# Lab notebook: a minibinder against a GNAT family acetyltransferase

The target is a GNAT family acetyltransferase from Enterococcaceae; the sequence shown may be one domain of it.

Target sequence: MYTLHTNDTLSLVYKDALDIRKQVFIIEQQVPSEREIDTDEKQAVHFVLYNEQQIPVATVRLLASNDNTMKVQRMAVIKDARRKGYGKILIREIESYVKETKYQKISLGAQVSACDFYRHLGYQEKGDFFWDAGIKHITMTKFIY

Starting binder sequence: MVERIKVSKEEFREVLEKAERLVRELAAKTGKDASLSVEKGENGLPRLKVRFGDIIIIYEVEQ

Predicted complex (target, then binder):
């Protein structure tokens, strides 16, 4: 089991990230494709987790938000690979990545149902609840020292 | 260990694609993580930074 990441949108790693996002967001969750694939693709770092059969099973992207913070976006695990700790593996990998950069904080918009997952990983709620696509969210952050 | 390799502008895309295929194979065989990053070099031309474990290879465009 290993992770690959890249900022090159012409790469096979990026194609694997998009395939996972299409399965989870476009097909399963019915997100319109023009909303799922946006203008930030080339500015983000895309991570893909591969299993022992070399199958891409999970993805996430990081995007710089300001001089101090990177945003976690597009976290997705394919349906057959859920509840195997793969989301945790990816969050740990992006934390290691950010630790080697100038950025000091990770931020994400968590569905309220996912808050316990991120809290166990050391993230804290910040600010007010907000609604996105009819689902209640809260911003969660973690400082990376 | 860091190694620097000079490449032509015409070869850069091909070198990037070959490097990706290699690190995908090595990562699969070893279970080690890898990355490929396109950066702006000191001369303003692109460079490719490949990381695999403790090994870093930088391909710099030369012209």
């Amino acid at each position: 089991m290993y992770t690959l990441h890249t900022n090159d949108t012409l790469s096979l790693v990026y194609k694997d990230a998009l395939d996972i996002r299409k399965q989870v967001f476009i097909i399963e969750q019915q997100v319109p494709s023009e909303r799922e694939i946006d203008t930030d693709e080339k500015q983000a770092v895309h991570f893909v987790l591969y299993n022992e059969q070399q199958i891409p099973v999970a993805t996430v992207r990081l995007l710089a938000s300001n001089d101090n913070t990177m945003k976690v976006q597009r976290m997705a695990v394919i349906k057959d690979a859920r509840r195997k700790g793969y989301g945790k593996i990816l969050i740990r990998e992006i934390e290691s990545y950010v630790k080697e950069t100038k950025y000091q904080k990770i931020s994400l918009g968590a569905q309220v149902s996912a808050c316990d997952f991120y809290r166990h990983l050391g993230y804290q709620e910040k600010g007010d609840f907000f609604w996105d696509a009819g689902i209640k969210h809260i911003t969660m952050t973690k400082f990376i020292y | 260990m860091v190694e620097r390799i000079k490449v032509s502008k015409e070869e850069f895309r091909e070198v990037l694609e070959k490097a990706e295929r290699l690190v995908r194979e090595l990562a699969a065989k070893t279970g080690k993580d890898a990355s490929l990053s396109v950066e702006k070099g000191e001369n303003g031309l692109p460079r490719l930074k490949v990381r695999f474990g403790d090994i870093i290879i930088i391909y710099e465009v030369e012209q």

All structures and binding outcomes here are computer estimates drawn from predicted interfaces; none has been measured.

## The loop after helix 1

The first mutant carries D to S at position 33 and I to T at position 56. Against the parent sequence, the pair is predicted to leave a better binder. Position 33 sits in the loop between helix 1 and strand 2. There D33 hydrogen-bonds to the target's T3, side chain and backbone, but lies close to the target's E93, which is also negative. S33 keeps the T3 contacts without the charge, and relief from that repulsion probably helps. Position 56, in strand 4, has no steady target contact before or after. Both changes are carried forward into a new parent sequence.

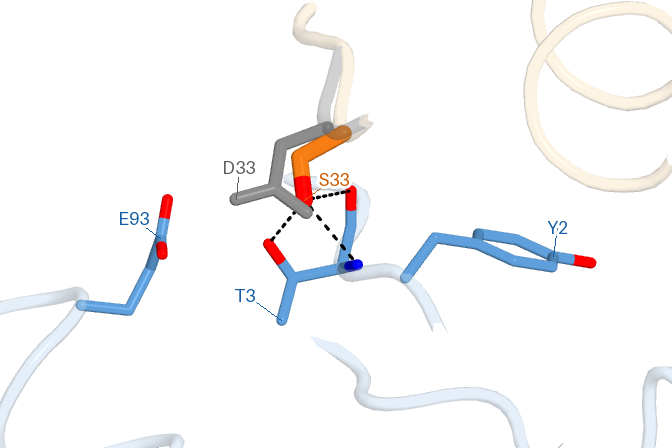
Close-up of D33S with target residues Y2, T3 and E93; the old side chain is gray, the new one orange and the target's residues blue. Only one of the repeated predictions is pictured each time, with dashes for its possible hydrogen bonds; the text goes by what most predictions agree on, which may be fewer bonds.

## The arginines of strand 3 and helix 1

The next mutant has one change, R to E at position 51 in strand 3. Its effect on binding is predicted to be negative. In the parent sequence, R51 forms a salt bridge with the target's E100. E51 makes no steady contact, and the binder's R24 also loses its packing against the target's L12. The likely reason is charge: an acid now faces an acid. The parent sequence keeps R51.

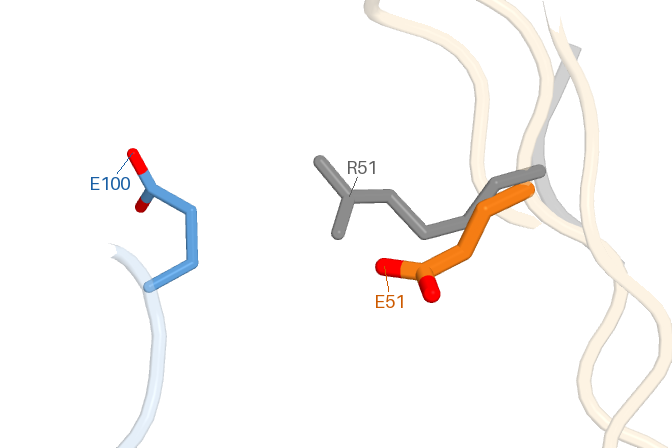
Close-up of R51E with target residue E100.

Two changes come together next: R to K at position 24 in helix 1, and R to Q at position 51. The sequence containing them is predicted to bind the target much more loosely. R24 pairs with the target's D16, hydrogen-bonds to Y50 and lies against L4 and L12. K24 keeps the D16 salt bridge and the L4 contact and touches Y50, but loses the hydrogen bond and L12. Q51, being uncharged, cannot replace the salt bridge with E100. Either loss could matter, and this mutant does not separate them. Neither change is kept.

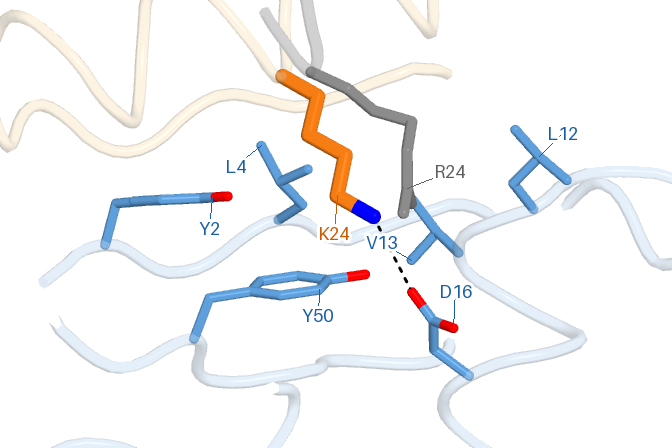
Close-up of R24K with target residues Y2, L4, L12, V13, D16 and Y50.

## Helix 1 and its neighboring loop

This mutant combines L to V at position 16 with E to A at position 20, both in helix 1. Against the parent sequence, it is predicted to be a much poorer binder. Beforehand, L16 rests on the target's D8, while E20 lies against S11 and L12 and hydrogen-bonds to the backbone of L12 and V13. The model cannot place the mutant reliably, so its new contacts cannot be read. Alanine has no polar group to replace E20's hydrogen bonds, which may contribute. The parent sequence stands.

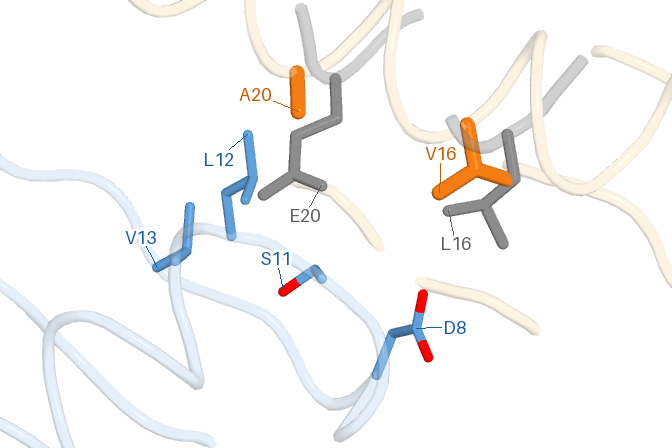
Close-up of E20A and L16V with target residues D8, S11, L12 and V13.

Back in the loop, S to K at position 33 is paired with D to N at position 54. The effect on binding is predicted to be strongly negative. S33 holds the target's T3; K33 instead forms a salt bridge with E93 and a hydrogen bond to S96. Position 54 touches nothing steadily in either version. Elsewhere, L16 leaves D8, A34 loses its backbone pairing with T3, and R51 loses E100, while V38 gains contact with D8. The new charge pair apparently does not make up for these losses. Both changes are dropped.

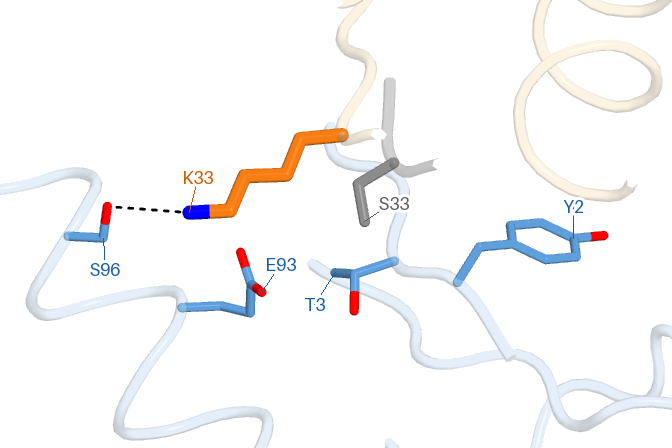
Close-up of S33K with target residues Y2, T3, E93 and S96.

The following mutant changes R to K at position 13 and R to K at position 24, both in helix 1. It is predicted to bind the target much more loosely. R13 starts with a salt bridge to the target's D8 and packing against L10; K13 has no steady contact. K24 again holds D16 but not the hydrogen bond to Y50. L16 also leaves D8, and S33 loses its hydrogen bond to the T3 backbone and turns to E93. Lysine keeps arginine's charge but has fewer hydrogen-bonding groups, which may be part of the cost. The parent sequence retains both arginines.

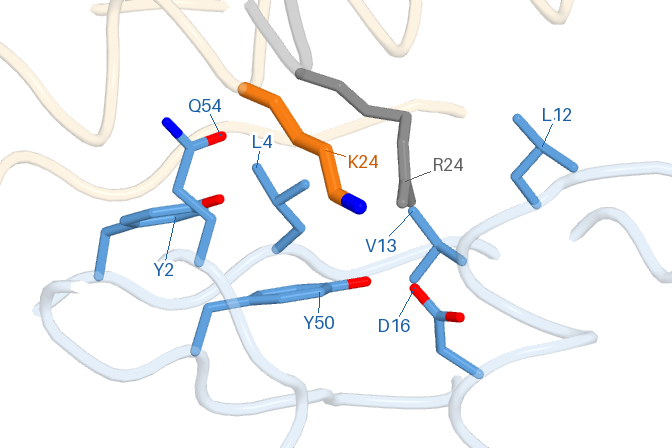
Close-up of R24K with target residues Y2, L4, L12, V13, D16, Y50 and Q54.

Now E to K at position 3, in strand 1, joins L to K at position 16. Against the parent sequence, this mutant is predicted to be a better binder. L16 only rests against the target's D8, whereas K16 forms a salt bridge with it. The binder's R13 gives up its own salt bridge with D8 and its contact with L10, S33 loses one hydrogen bond to T3, and V38 now touches D8. A positive side chain plausibly suits acidic D8 better than a greasy one. Position 3 has no steady target contact, though its share is not isolated. K3 and K16 both enter the parent sequence.

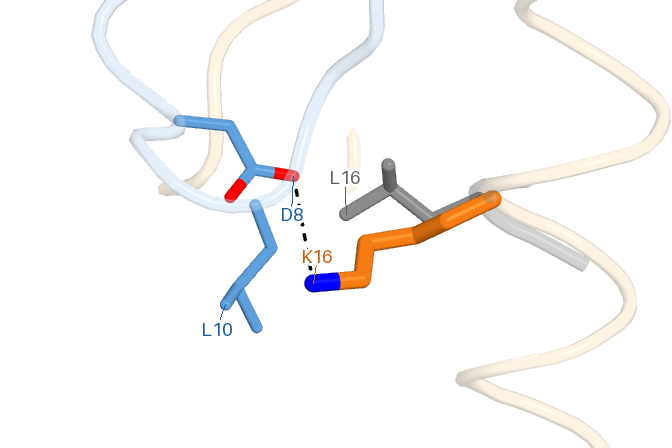
Close-up of L16K with target residues D8 and L10.

The next pair is E to W at position 20 and S to Q at position 33. Its effect on binding is predicted to be strongly negative. W20 lies against the target's T6, S11 and V13 but loses E20's hydrogen bonds to the L12 and V13 backbone. Q33 keeps contact with T3 and adds hydrogen bonds to H5 and E93. Meanwhile R24 loses both its D16 salt bridge and its Y50 hydrogen bond. The new contacts seem not to repay that loss of polar ones. The parent sequence is unchanged.

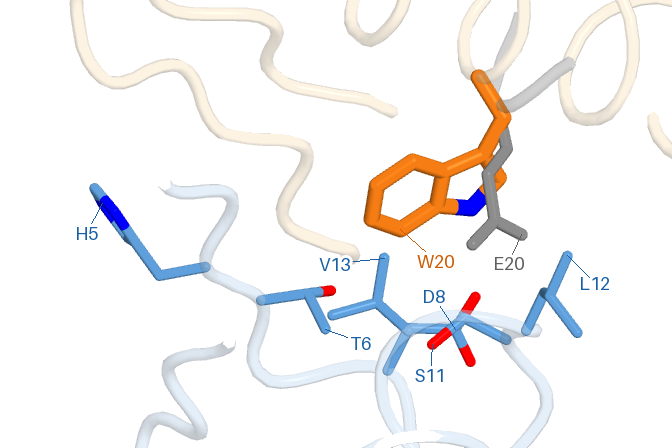
Close-up of E20W with target residues H5, T6, D8, S11, L12 and V13.

This mutant carries S to G at position 33 and L to P at position 36, in strand 2. It is predicted to bind the target much more loosely. L36 pairs through its backbone with the target's H5 and T6; P36 keeps only a slight contact with D8. G33 gains backbone pairing with T3 and H5, but the whole binder shifts, and K16 loses D8 while E20 loses S11 and the L12 backbone. Proline lacks the backbone N-H that strand pairing uses, a likely source of trouble. Neither change is kept.

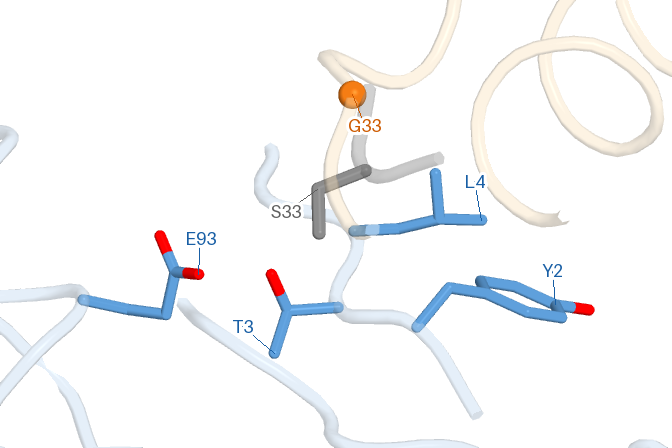
Close-up of S33G with target residues Y2, T3, L4 and E93.

## The edge formed by strand 2

Here a single change, S to L at position 37 in strand 2, is tested. Against the parent sequence, it is predicted to leave a better binder. S37 only grazes the target's N7, while L37 lies against T6, N7 and V45. The neighboring S35 also gains a hydrogen bond to H5. The larger nonpolar side chain probably covers surface that serine leaves open. Because nothing else changes, the gain belongs to this substitution, and L37 joins the parent sequence.

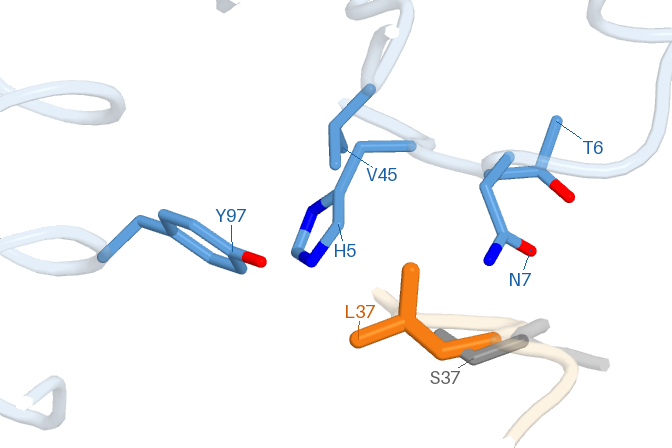
Close-up of S37L with target residues H5, T6, N7, V45 and Y97.

A to L at position 34, also in strand 2, is again a lone change. Its effect on binding is predicted to be strongly negative. A34 pairs through its backbone with the target's T3 and H5. L34 keeps that pairing and even adds contact with L4, while R24 loses L12. These contacts do not account for so large a drop; crowding by the bulkier side chain is only a possibility. A34 stays.

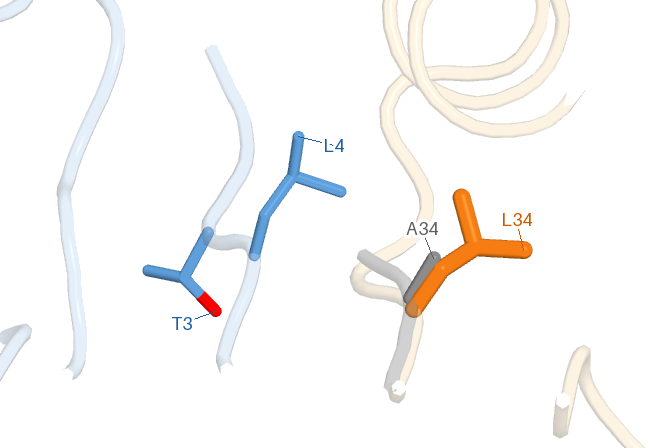
Close-up of A34L with target residues T3 and L4.

## Helix 1 and the strands beside it

In helix 1, E to L at position 20 is combined with A to S at position 28. The sequence containing both is predicted to bind the target much more loosely. L20 touches the target's L4 but gives up S11, L12 and the backbone hydrogen bonds to L12 and V13. A28 sits against Y2 and Q54; S28 has only a faint contact with E52. R24 trades L12 for Y2, and S33 gains a hydrogen bond to E93. A nonpolar leucine cannot replace E20's hydrogen bonds, which probably hurts, but the share of A28S is unknown. The parent sequence holds.

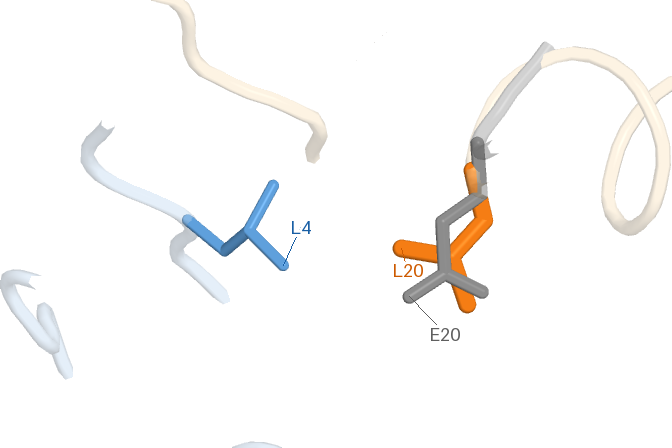
Close-up of E20L with target residue L4, the old binder laid onto the new pose.

The same helix next takes E to Y at position 20 and A to S at position 27. Against the parent sequence, this mutant is predicted to be a poorer binder. Y20 makes a hydrogen bond to the target's D8 and touches S11, but not L12 or the backbone that E20 held. S27 still rests on Y2, as A27 does. R24 loses its L12 contact and its hydrogen bond to Y50. Tyrosine's one hydroxyl apparently does not replace the carboxylate's role. Neither change is kept.

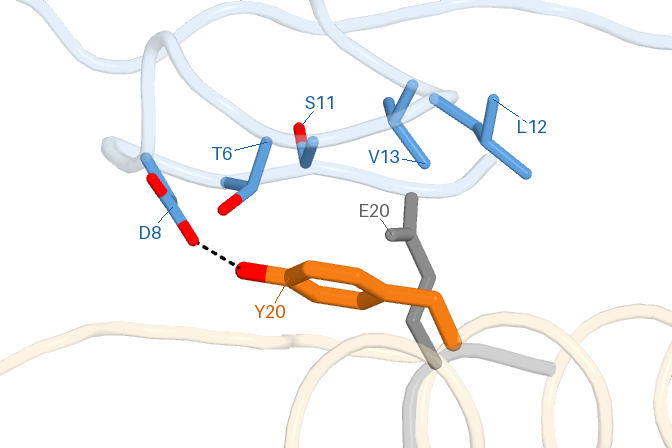
Close-up of E20Y with target residues T6, D8, S11, L12 and V13.

This mutant has A to I at position 34 and R to P at position 51. The effect on binding is predicted to be strongly negative. I34 keeps the backbone pairing with the target's T3 and H5, but P51 loses the salt bridge with E100. R24 moves from L12 toward Y2 and Y50, A28 loses Q54, and S33 loses its hydrogen bond to the T3 backbone. Uncharged proline cannot answer E100, a probable part of the cost, though I34 may add its own. A34 and R51 remain.

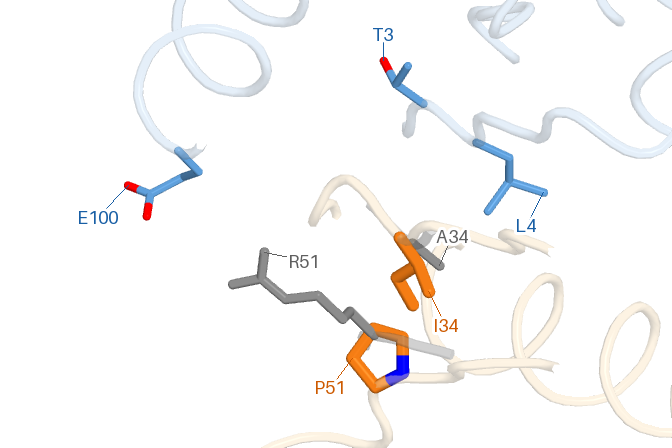
Close-up of A34I and R51P with target residues T3, L4 and E100.

Strand 2 now carries S to T at position 35 and L to S at position 37. The double mutant is predicted to bind the target much more loosely. T35 keeps S35's hydrogen bond and packing with the target's H5. S37, however, falls back to a slight touch on N7, giving up T6 and V45. R24 swaps L12 for Y50, and S33 reaches E93. Losing the nonpolar side chain at position 37 is the likelier cause, though T35 is not tested alone. The parent sequence keeps S35 and L37.

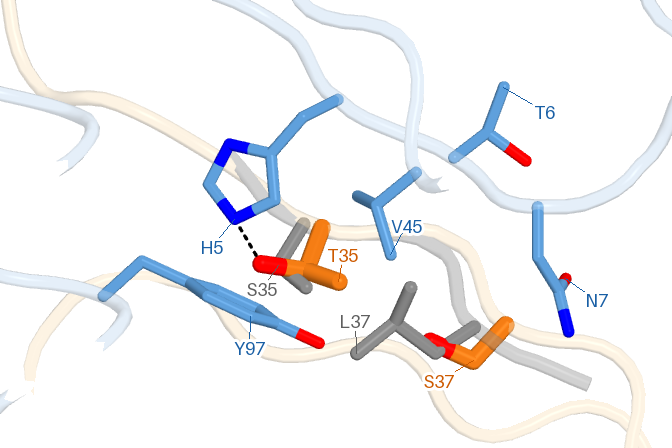
Close-up of L37S and S35T with target residues H5, T6, N7, V45 and Y97.

Helix 1 then takes E to D at position 20 with A to M at position 27. Against the parent sequence, the mutant is predicted to be a poorer binder. D20 keeps the charge and the contact with the target's L12, but loses S11 and the backbone hydrogen bonds. M27 still covers Y2 and adds L4. R24 gains packing against Y50, L36 reaches L4, and L37 loses V45. Aspartate's shorter side chain probably falls short of what glutamate reaches. Both changes are dropped.

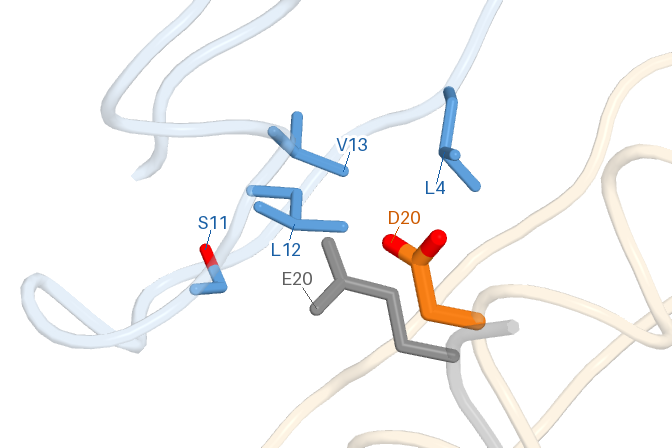
Close-up of E20D with target residues L4, S11, L12 and V13.

## The whole interface

The best design is the parent sequence carrying D33S, I56T, E3K, L16K and S37L. It is predicted to bind far better than the starting binder, and its modelled interface is confident.

Final binder sequence: MVKRIKVSKEEFREVKEKAERLVRELAAKTGKSASLLVEKGENGLPRLKVRFGDITIIYEVEQ

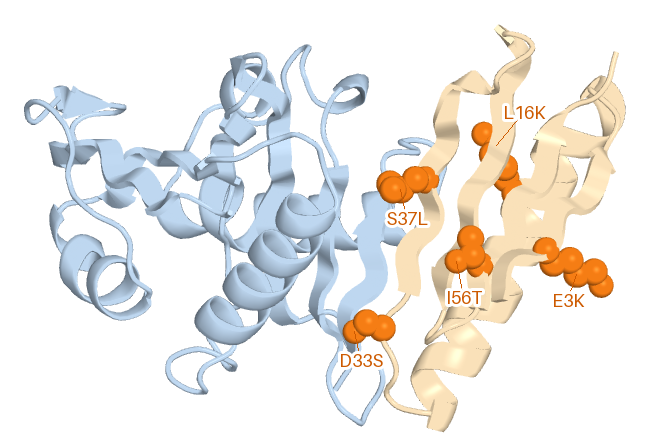
The whole final complex, with the target pale blue, the binder pale orange and the side chains that differ from the start as orange spheres.

## What this target wants from a binder

The predictions favor a helix that meets the target's acidic and polar groups, beside a strand that pairs with the target's edge. On the helix, they favor lysine at position 16 facing D8, glutamate at 20 holding the L12 and V13 backbone, and arginine at 24 reaching D16 and Y50. Every replacement of E20 fares worse, though always alongside another change; the same holds for lysine at 24. Alanines at 27 and 28 fit against Y2, but their alternatives are never tested alone.

In the loop, a small, uncharged serine at 33 is favored for holding T3. Aspartate sits near E93, and lysine, glutamine and glycine all appear in weaker mutants, each with a companion change.

In strand 2, backbone pairing from positions 34 to 38 carries much of the contact, so proline at 36 looks risky. Alanine is favored at 34, where leucine alone is costly. Leucine is favored at 37, with the clearest support of any gain, since it is tested alone. At position 51 in strand 3, arginine is favored opposite E100, and an acid there is best avoided.